# Tuning a minibinder against an acylphosphatase

The target is an acylphosphatase from Pleurocapsales, a small enzyme that hydrolyses acyl phosphates. The site comprises a glycine-rich loop, the arginine-bearing helix that follows it, and a neighbouring strand.

Target sequence: MKKIRAIVSGQVQGVGFRMSTRSQARQIGIDGFVRNLSNGNVEIMAKGEAQKVDQFLEWAKSGPPSAVVNKLEVEVLVDDGEEFDGFEIRK

Starting binder, 92 residues: MPPRQRARLNLVGDVAIARDERGRLLLRVTVSAAGYAVEVRDGPRPRRDVRTRTAEAAYAVIDRRVLGDQADDIVIYLQERQDELQREARAQ

In silico complex, binder last:
């Protein structure tokens, strides 16, 4: 299991990023959440098999067609046993 | 540029409706297990009605210049409803 927190910067809000992230995460088979931050960035928490998390992060470098991702900052976290109920969008 | 006045959203059941501050219809989207029916108002121009299978396709039809982040919220709500409707259809 690999758990990460990612901060996505660029033109990433109002471009379908959150819904595309959820669709990608569900298709790949990882758990976690995505949310908009007040500074215009997007925060992603993702947990799953290491290969699946890496596949998801590769997608997140570009995001959906309307997005312009300038930076993807990834922090690998210690898996503290936190459970996520699938992949969800948070406020 | 300052944010526009936010649209009034009504997200109930299988329907999402957005209206401007004066009550004028901006967008109505209805979801079913099969897809999305999107009705878009464009000021004086004729109403556009589009059917799509995916949330991403429905999102592409919505005028984000008018709705901004609210377009995201609308499609997110309806995508969750579609998942529920699809599960209900399989359970029948």
């Amino acid at each position: 299991m690999k758990k990460i927190r990612a901060i996505v910067s660029g033109q990433v809000q109002g471009v379908g990023f959150r819904m595309s992230t959820r669709s990608q995460a569900r298709q790949i088979g990882i758990d976690g959440f995505v949310r908009n931050l007040s500074n215009g960035n997007v925060e992603i928490m993702a947990k799953g098999e290491a290969q699946k998390v890496d596949q998801f992060l590769e997608w997140a470098k570009s995001g959906p067609p309307s997005a312009v991702v300038n930076k993807l900052e990834v922090e690998v976290l210690v898996d503290d046993g936190e459970e996520f109920d699938g992949f969800e969008i948070r406020k | 540029m300052p944010p526009r006045q936010r649209a009034r959203l009504n997200l109930v059941g299988d329907v999402a409706i957005a209206r401007d501050e004066r009550g004028r219809l901006l967008l109505r989207v209805t979801v079913s297990a099969a897809g999305y029916a999107v009705e878009v108002r464009d000021g004086p121009r004729p109403r556009r009605d589009v059917r799509t299978r995916t949330a991403e396709a429905a999102y592409a039809v919505i005028d984000r210049r008018v709705l901004g982040d609210q377009a995201d919220d609308i499609v997110i709500y309806l995508q969750e409803r579609q998942d529920e409707l699809q599960r209900e259809a399989r359970a029948q």

All structures and binding changes here are computed predictions, not measurements.

Two binder helices face the site. On the first, Y59 lies against target V15, G16 and M19, R64 hydrogen-bonds to the target loop, and E56 to target S23. On the second, D72 meets the loop, V75 and I76 supply nonpolar contacts, Q79 hydrogen-bonds to the target helix, and D73, E80 and D83 pair with target arginines. Each step alters the baseline, meaning the best design so far, and every substitution is in the binder.

## The periphery and the contacts around the target loop

Step 1 makes P44R, which appears neutral for predicted binding. Neither proline nor arginine holds a lasting contact with the target from this binder loop. The hydrogen bond from binder R64 to the backbone of target G14 disappears without evident cost, and the starting design remains the baseline.

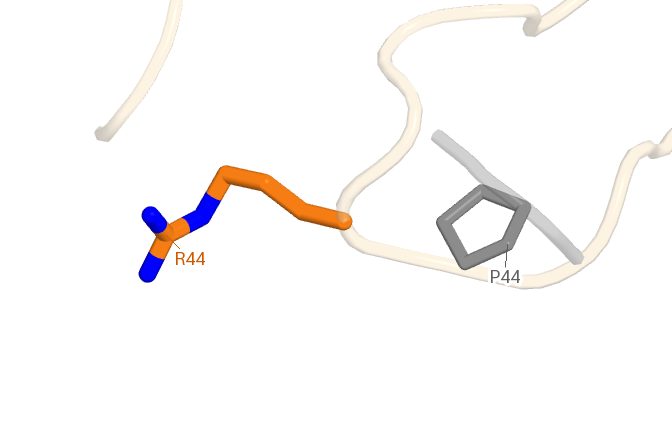
P44R with the old binder laid onto the new pose, old side chain gray and new orange; target residues, blue in close-ups, are too distant to be drawn here. In every panel, a dashed line is a polar contact in that particular model; the description keeps to bonds found in a majority of the models.

Step 2 makes N10D+Y59H, which strengthens the predicted association relative to the baseline. Position 10, on a binder strand, has no stable target contact either way. H59 keeps the tyrosine's packing against target V15, G16 and M19 but gives up its hydrogen bonds to the loop backbone, and binder R64 loses its bond too. The smaller ring may fit more comfortably, although neither substitution can be credited alone. Both are carried forward.

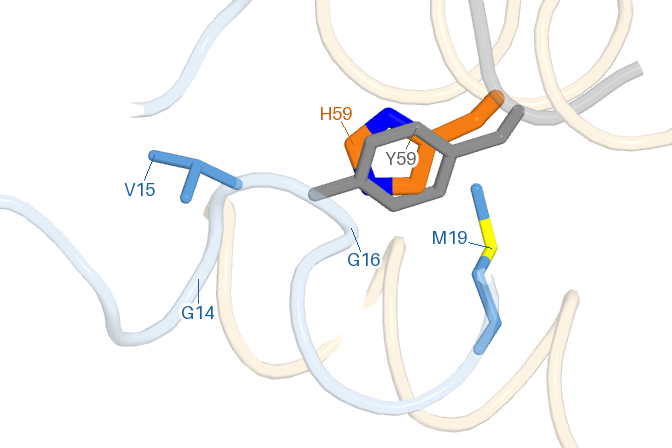
Y59H beside target G14, V15, G16 and M19.

Step 3 introduces I76W, and in its presence predicted binding appears greatly diminished. The isoleucine, on the second helix, rests against target R18 and I89 while its backbone hydrogen-bonds to target R22. With tryptophan, the binder cannot be placed reliably, perhaps because the large ring system overfills this space. I76 stays.

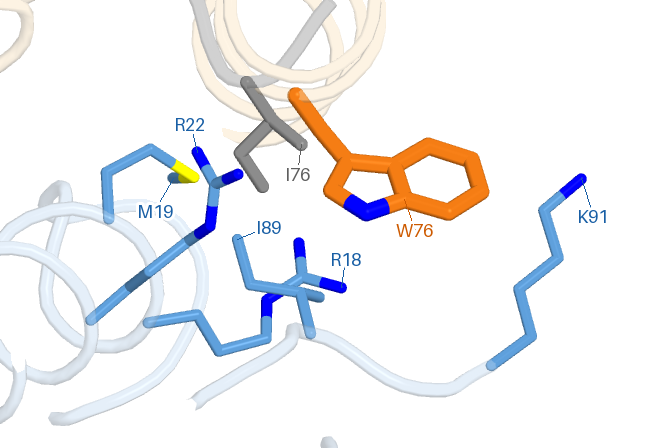
I76W among target R18, M19, R22, I89 and K91.

In step 4, the H59Q form of the binder is predicted to grip the target far less tightly. Histidine lies against target V15, G16 and M19, whereas the glutamine variant yields no dependable binding arrangement. Glutamine offers similar hydrogen-bonding groups on a flexible chain, so the flat ring may be what matters. H59 is retained.

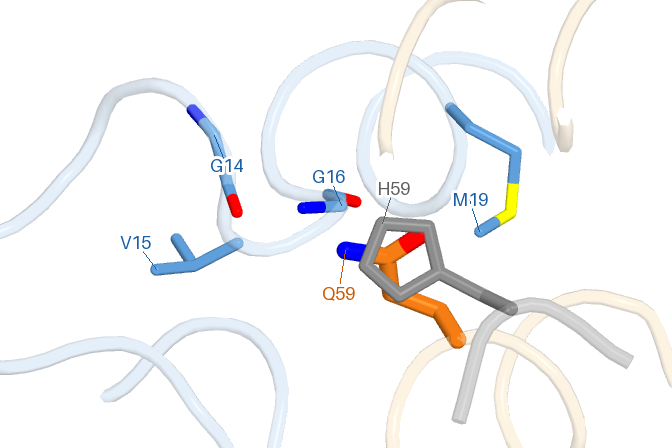
H59Q with target G14, V15, G16 and M19.

## Along the two binder helices

The D63A variant of step 5 is expected to bind much more strongly. Neither residue at this first-helix position keeps a target contact, so direct interactions do not explain the gain. Elsewhere, binder A55 now meets target M19, E56 hydrogen-bonds to target S20, and H59 to the backbone of target G16, while I76 loses its packing against target R18. Alanine favors helices more than aspartate does and may help this one settle onto the site. D63A joins the baseline.

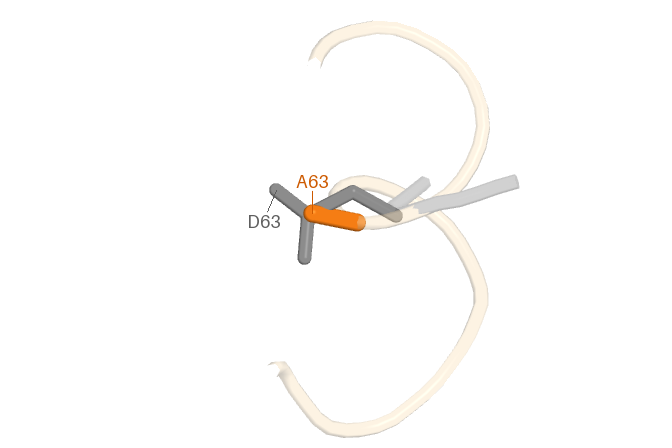
D63A, with no target residue near enough to be drawn.

Step 6 makes G68H+E80Y, which appears to compromise predicted binding. On the second helix, H68 makes fuller contact with target G14 than glycine does. Y80 hydrogen-bonds to target R22, E88 and the I89 backbone and removes a like-charge approach to target E88, but sacrifices the glutamate's salt bridges with target R22 and R26.

Binder Q79 and D83 gain contacts, while A55 leaves target M19, and D72 and I76 lose hydrogen bonds to target V15 and R22, respectively. The losses may outweigh the gains, but the blame cannot be divided between the substitutions. Neither is kept.

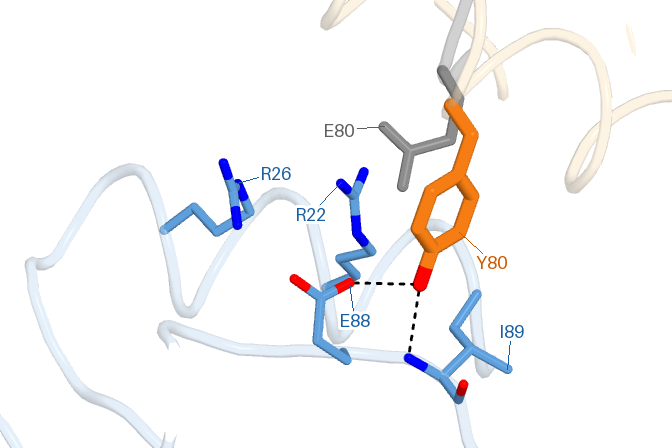
E80Y with target R22, R26, E88 and I89.

Step 7 makes V75G, which strengthens the modelled association relative to the baseline. Valine on the second helix sits against target M19, which glycine only grazes. Binder Q79 now packs against that methionine and hydrogen-bonds to its backbone, although E80 stops packing against target R22. Glycine usually destabilizes a helix, but removing the side chain may let Q79 seat better here. V75G is carried forward.

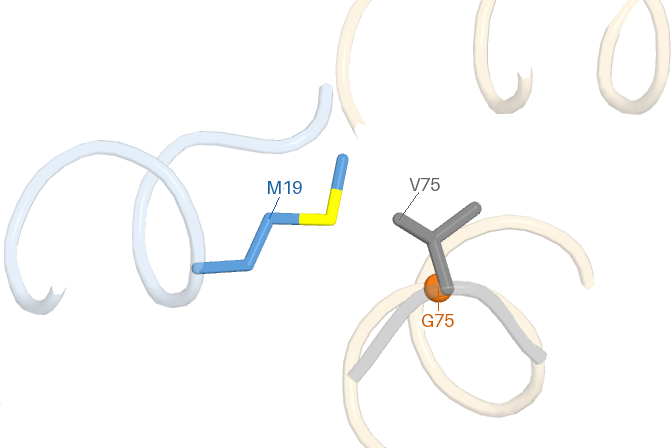
V75G next to target M19.

## Facing the target loop, helix and strand

Step 8 introduces H59T, and computed binding appears sharply diminished. Histidine spans target V15, G16 and M19 and hydrogen-bonds to the G16 backbone, whereas threonine contacts only target G14. Binder Q79 also loses its bond to the backbone of target M19. A short, branched side chain probably cannot cover the same surface as a ring. The baseline is unchanged.

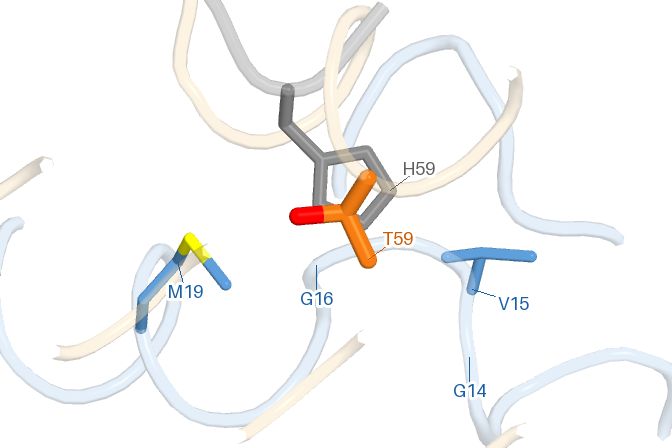
H59T alongside target G14, V15, G16 and M19.

In step 9, the D72Q+I76G form is predicted to hold the target much less tightly. In the baseline, D72 hydrogen-bonds to the backbone of target G14, V15 and G16 and forms a salt bridge with target R18, while I76 leans on target I89. The variant has no trustworthy placement. Lost charge, lost nonpolar bulk or both could be responsible, and the pair is dropped.

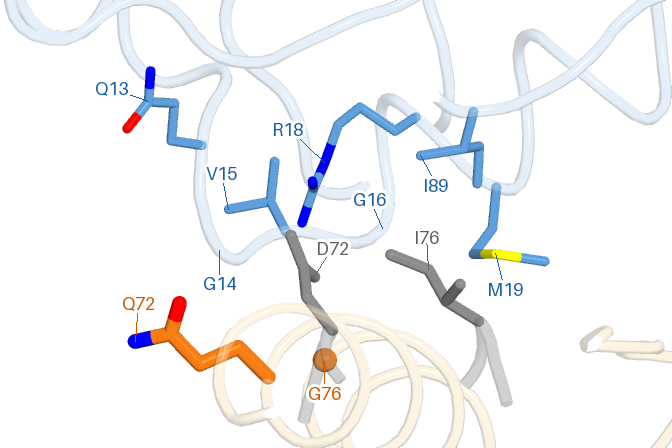
D72Q+I76G with target Q13 through G16, R18, M19 and I89.

The E56K variant of step 10 is expected to bind far less strongly. Glutamate on the first helix touches and hydrogen-bonds to target S20, while lysine merely brushes target M19 and P65. Binder A55 loses its packing, and H59 and I76 lose hydrogen bonds, although I76 gains contact with target M19. Lysine's side chain cannot accept a hydrogen bond from serine, and its charge may be unwelcome near an arginine-rich helix. E56 stays.

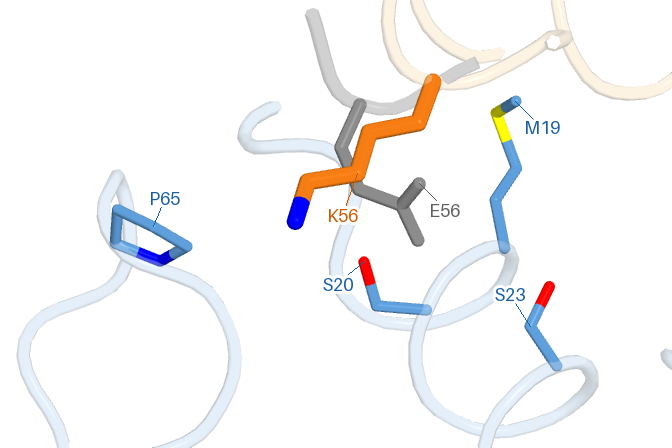
E56K near target M19, S20, S23 and P65.

Step 11 makes H59I, which appears to compromise predicted binding severely. No reliable complex emerges to compare with histidine's contacts on the target loop and M19. Hydrophobicity alone seems insufficient here, since isoleucine offers neither a flat face nor a polar group. The baseline keeps H59.

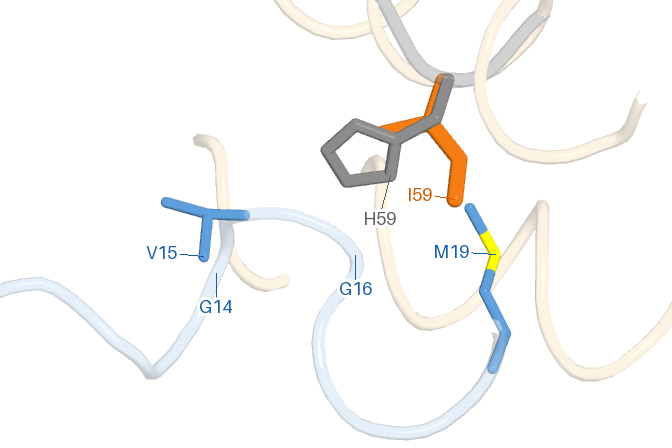
H59I laid onto the earlier design's pose, with target G14, V15, G16 and M19.

Step 12 makes D72G, which greatly weakens the computed association relative to the baseline. Glycine removes the carboxylate that engages the target's loop backbone and R18, and the binder's position becomes uncertain. Unlike step 9, this isolates position 72. Backbone NH groups beside an arginine make a classic anion-binding site, which plausibly explains the value of aspartate. D72 is retained.

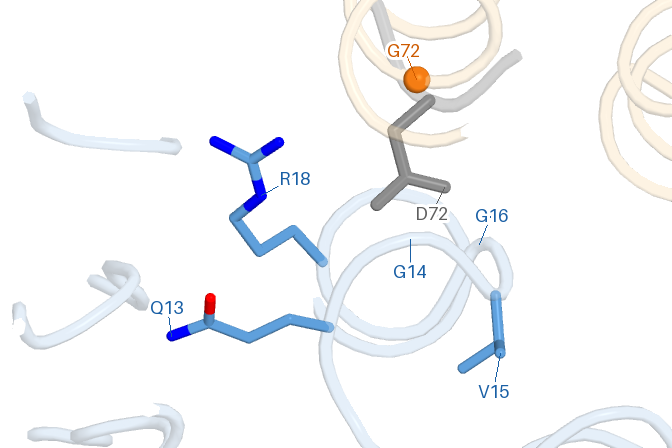
D72G with target Q13, G14, V15, G16 and R18.

Step 13 introduces I76Y, and modelled binding appears much diminished. Tyrosine still meets target I89 and also reaches target K91, but the backbone hydrogen bond to target R22 is gone. Binder D72 and Q79 lose bonds to the backbone of target V15 and M19, respectively. As with tryptophan, a bulky ring may push the second helix out of place. I76 remains in the baseline.

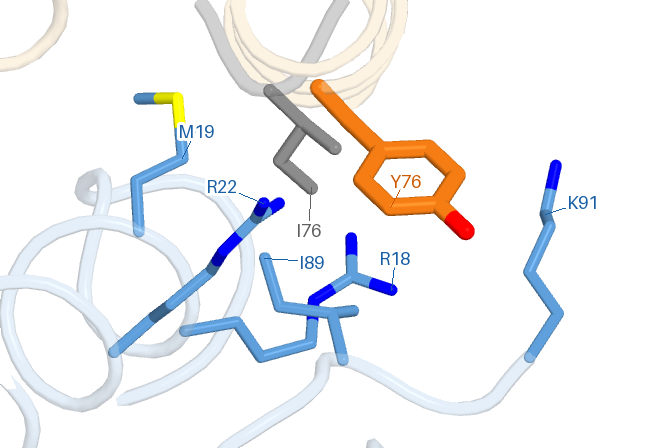
I76Y among target R18, M19, R22, I89 and K91.

In step 14, the E56Y form is predicted to grip the target far less tightly. The glutamate that bonds to target S20 is gone, and the binder finds no convincing placement. Tyrosine can also hydrogen-bond, but its bulk and lack of charge may make it a poor replacement. The substitution is set aside.

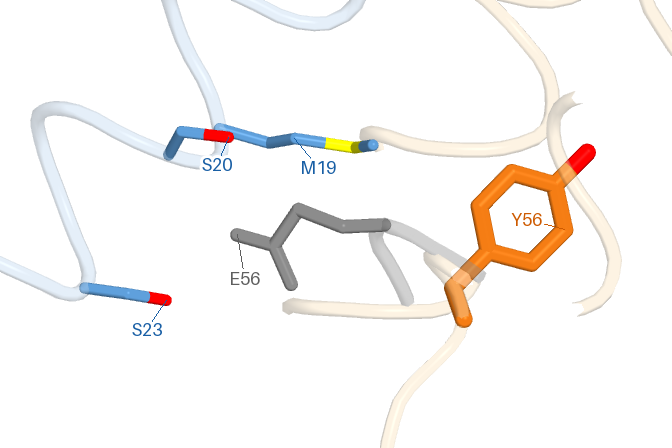
E56Y laid onto the earlier design's pose, with target M19, S20 and S23.

The D72F+Q79L variant of step 15 is expected to bind much less strongly. Nonpolar side chains replace both the aspartate at the target loop and the glutamine that hydrogen-bonds to target R22 and the M19 backbone. The resulting complex is too uncertain to interpret. Because losing D72 is already costly in step 12, this says little about Q79L itself. Neither is adopted.

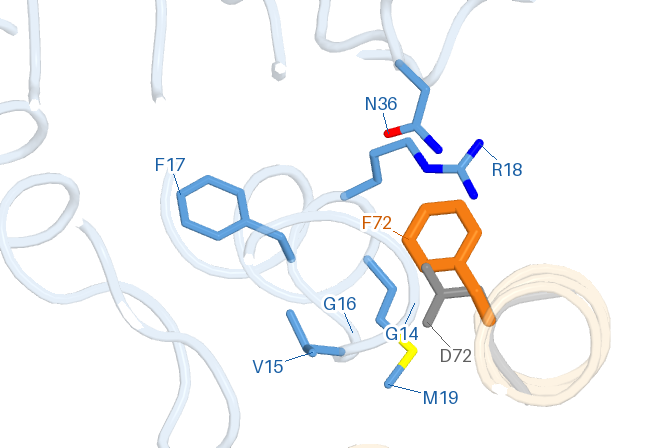
D72F laid onto the earlier design's pose, with target G14 through M19 and N36.

Step 16 makes E56N, which appears to compromise predicted binding heavily. Glutamate reaches target S20, but the asparagine variant cannot be positioned with any assurance. Asparagine is polar, yet shorter and neutral. Taken with lysine and tyrosine, it suggests that this position needs negative charge, suitable reach or both. E56 is kept.

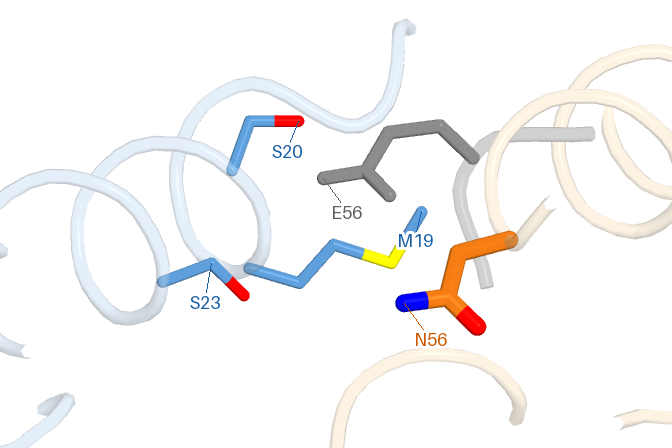
E56N laid onto the earlier design's pose, with target M19, S20 and S23.

## The interface as a whole

The best design, from step 7, carries N10D+Y59H+D63A+V75G. It ranks far above the start in predicted binding, and its interface is modelled with confidence.

Its sequence: MPPRQRARLDLVGDVAIARDERGRLLLRVTVSAAGYAVEVRDGPRPRRDVRTRTAEAAHAVIARRVLGDQADDIGIYLQERQDELQREARAQ

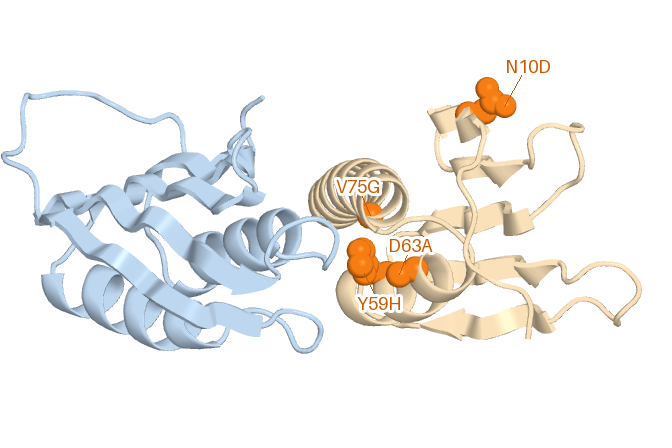
The whole final complex, with the target pale blue, the binder pale orange and the side chains that differ from the start as orange spheres.

At the target loop, the predictions favor an aspartate at binder position 72, engaging the backbone and target R18, and a compact polar ring at 59, where histidine also covers target M19. Along the target helix they favor glutamate at 56 facing target S20, and toward the strand a medium-sized aliphatic residue, isoleucine, at 76 against target I89. Binder A55 and Q79 against target M19, and D83 paired with target R26, complete the interface, though none is varied alone.

The predictions also favor small residues nearby, alanine at 63 and glycine at 75, apparently because they let neighbours engage. They argue against removing the carboxylate at 56 or 72, replacing the ring at 59 with a flexible or branched chain, and placing a large aromatic at 76.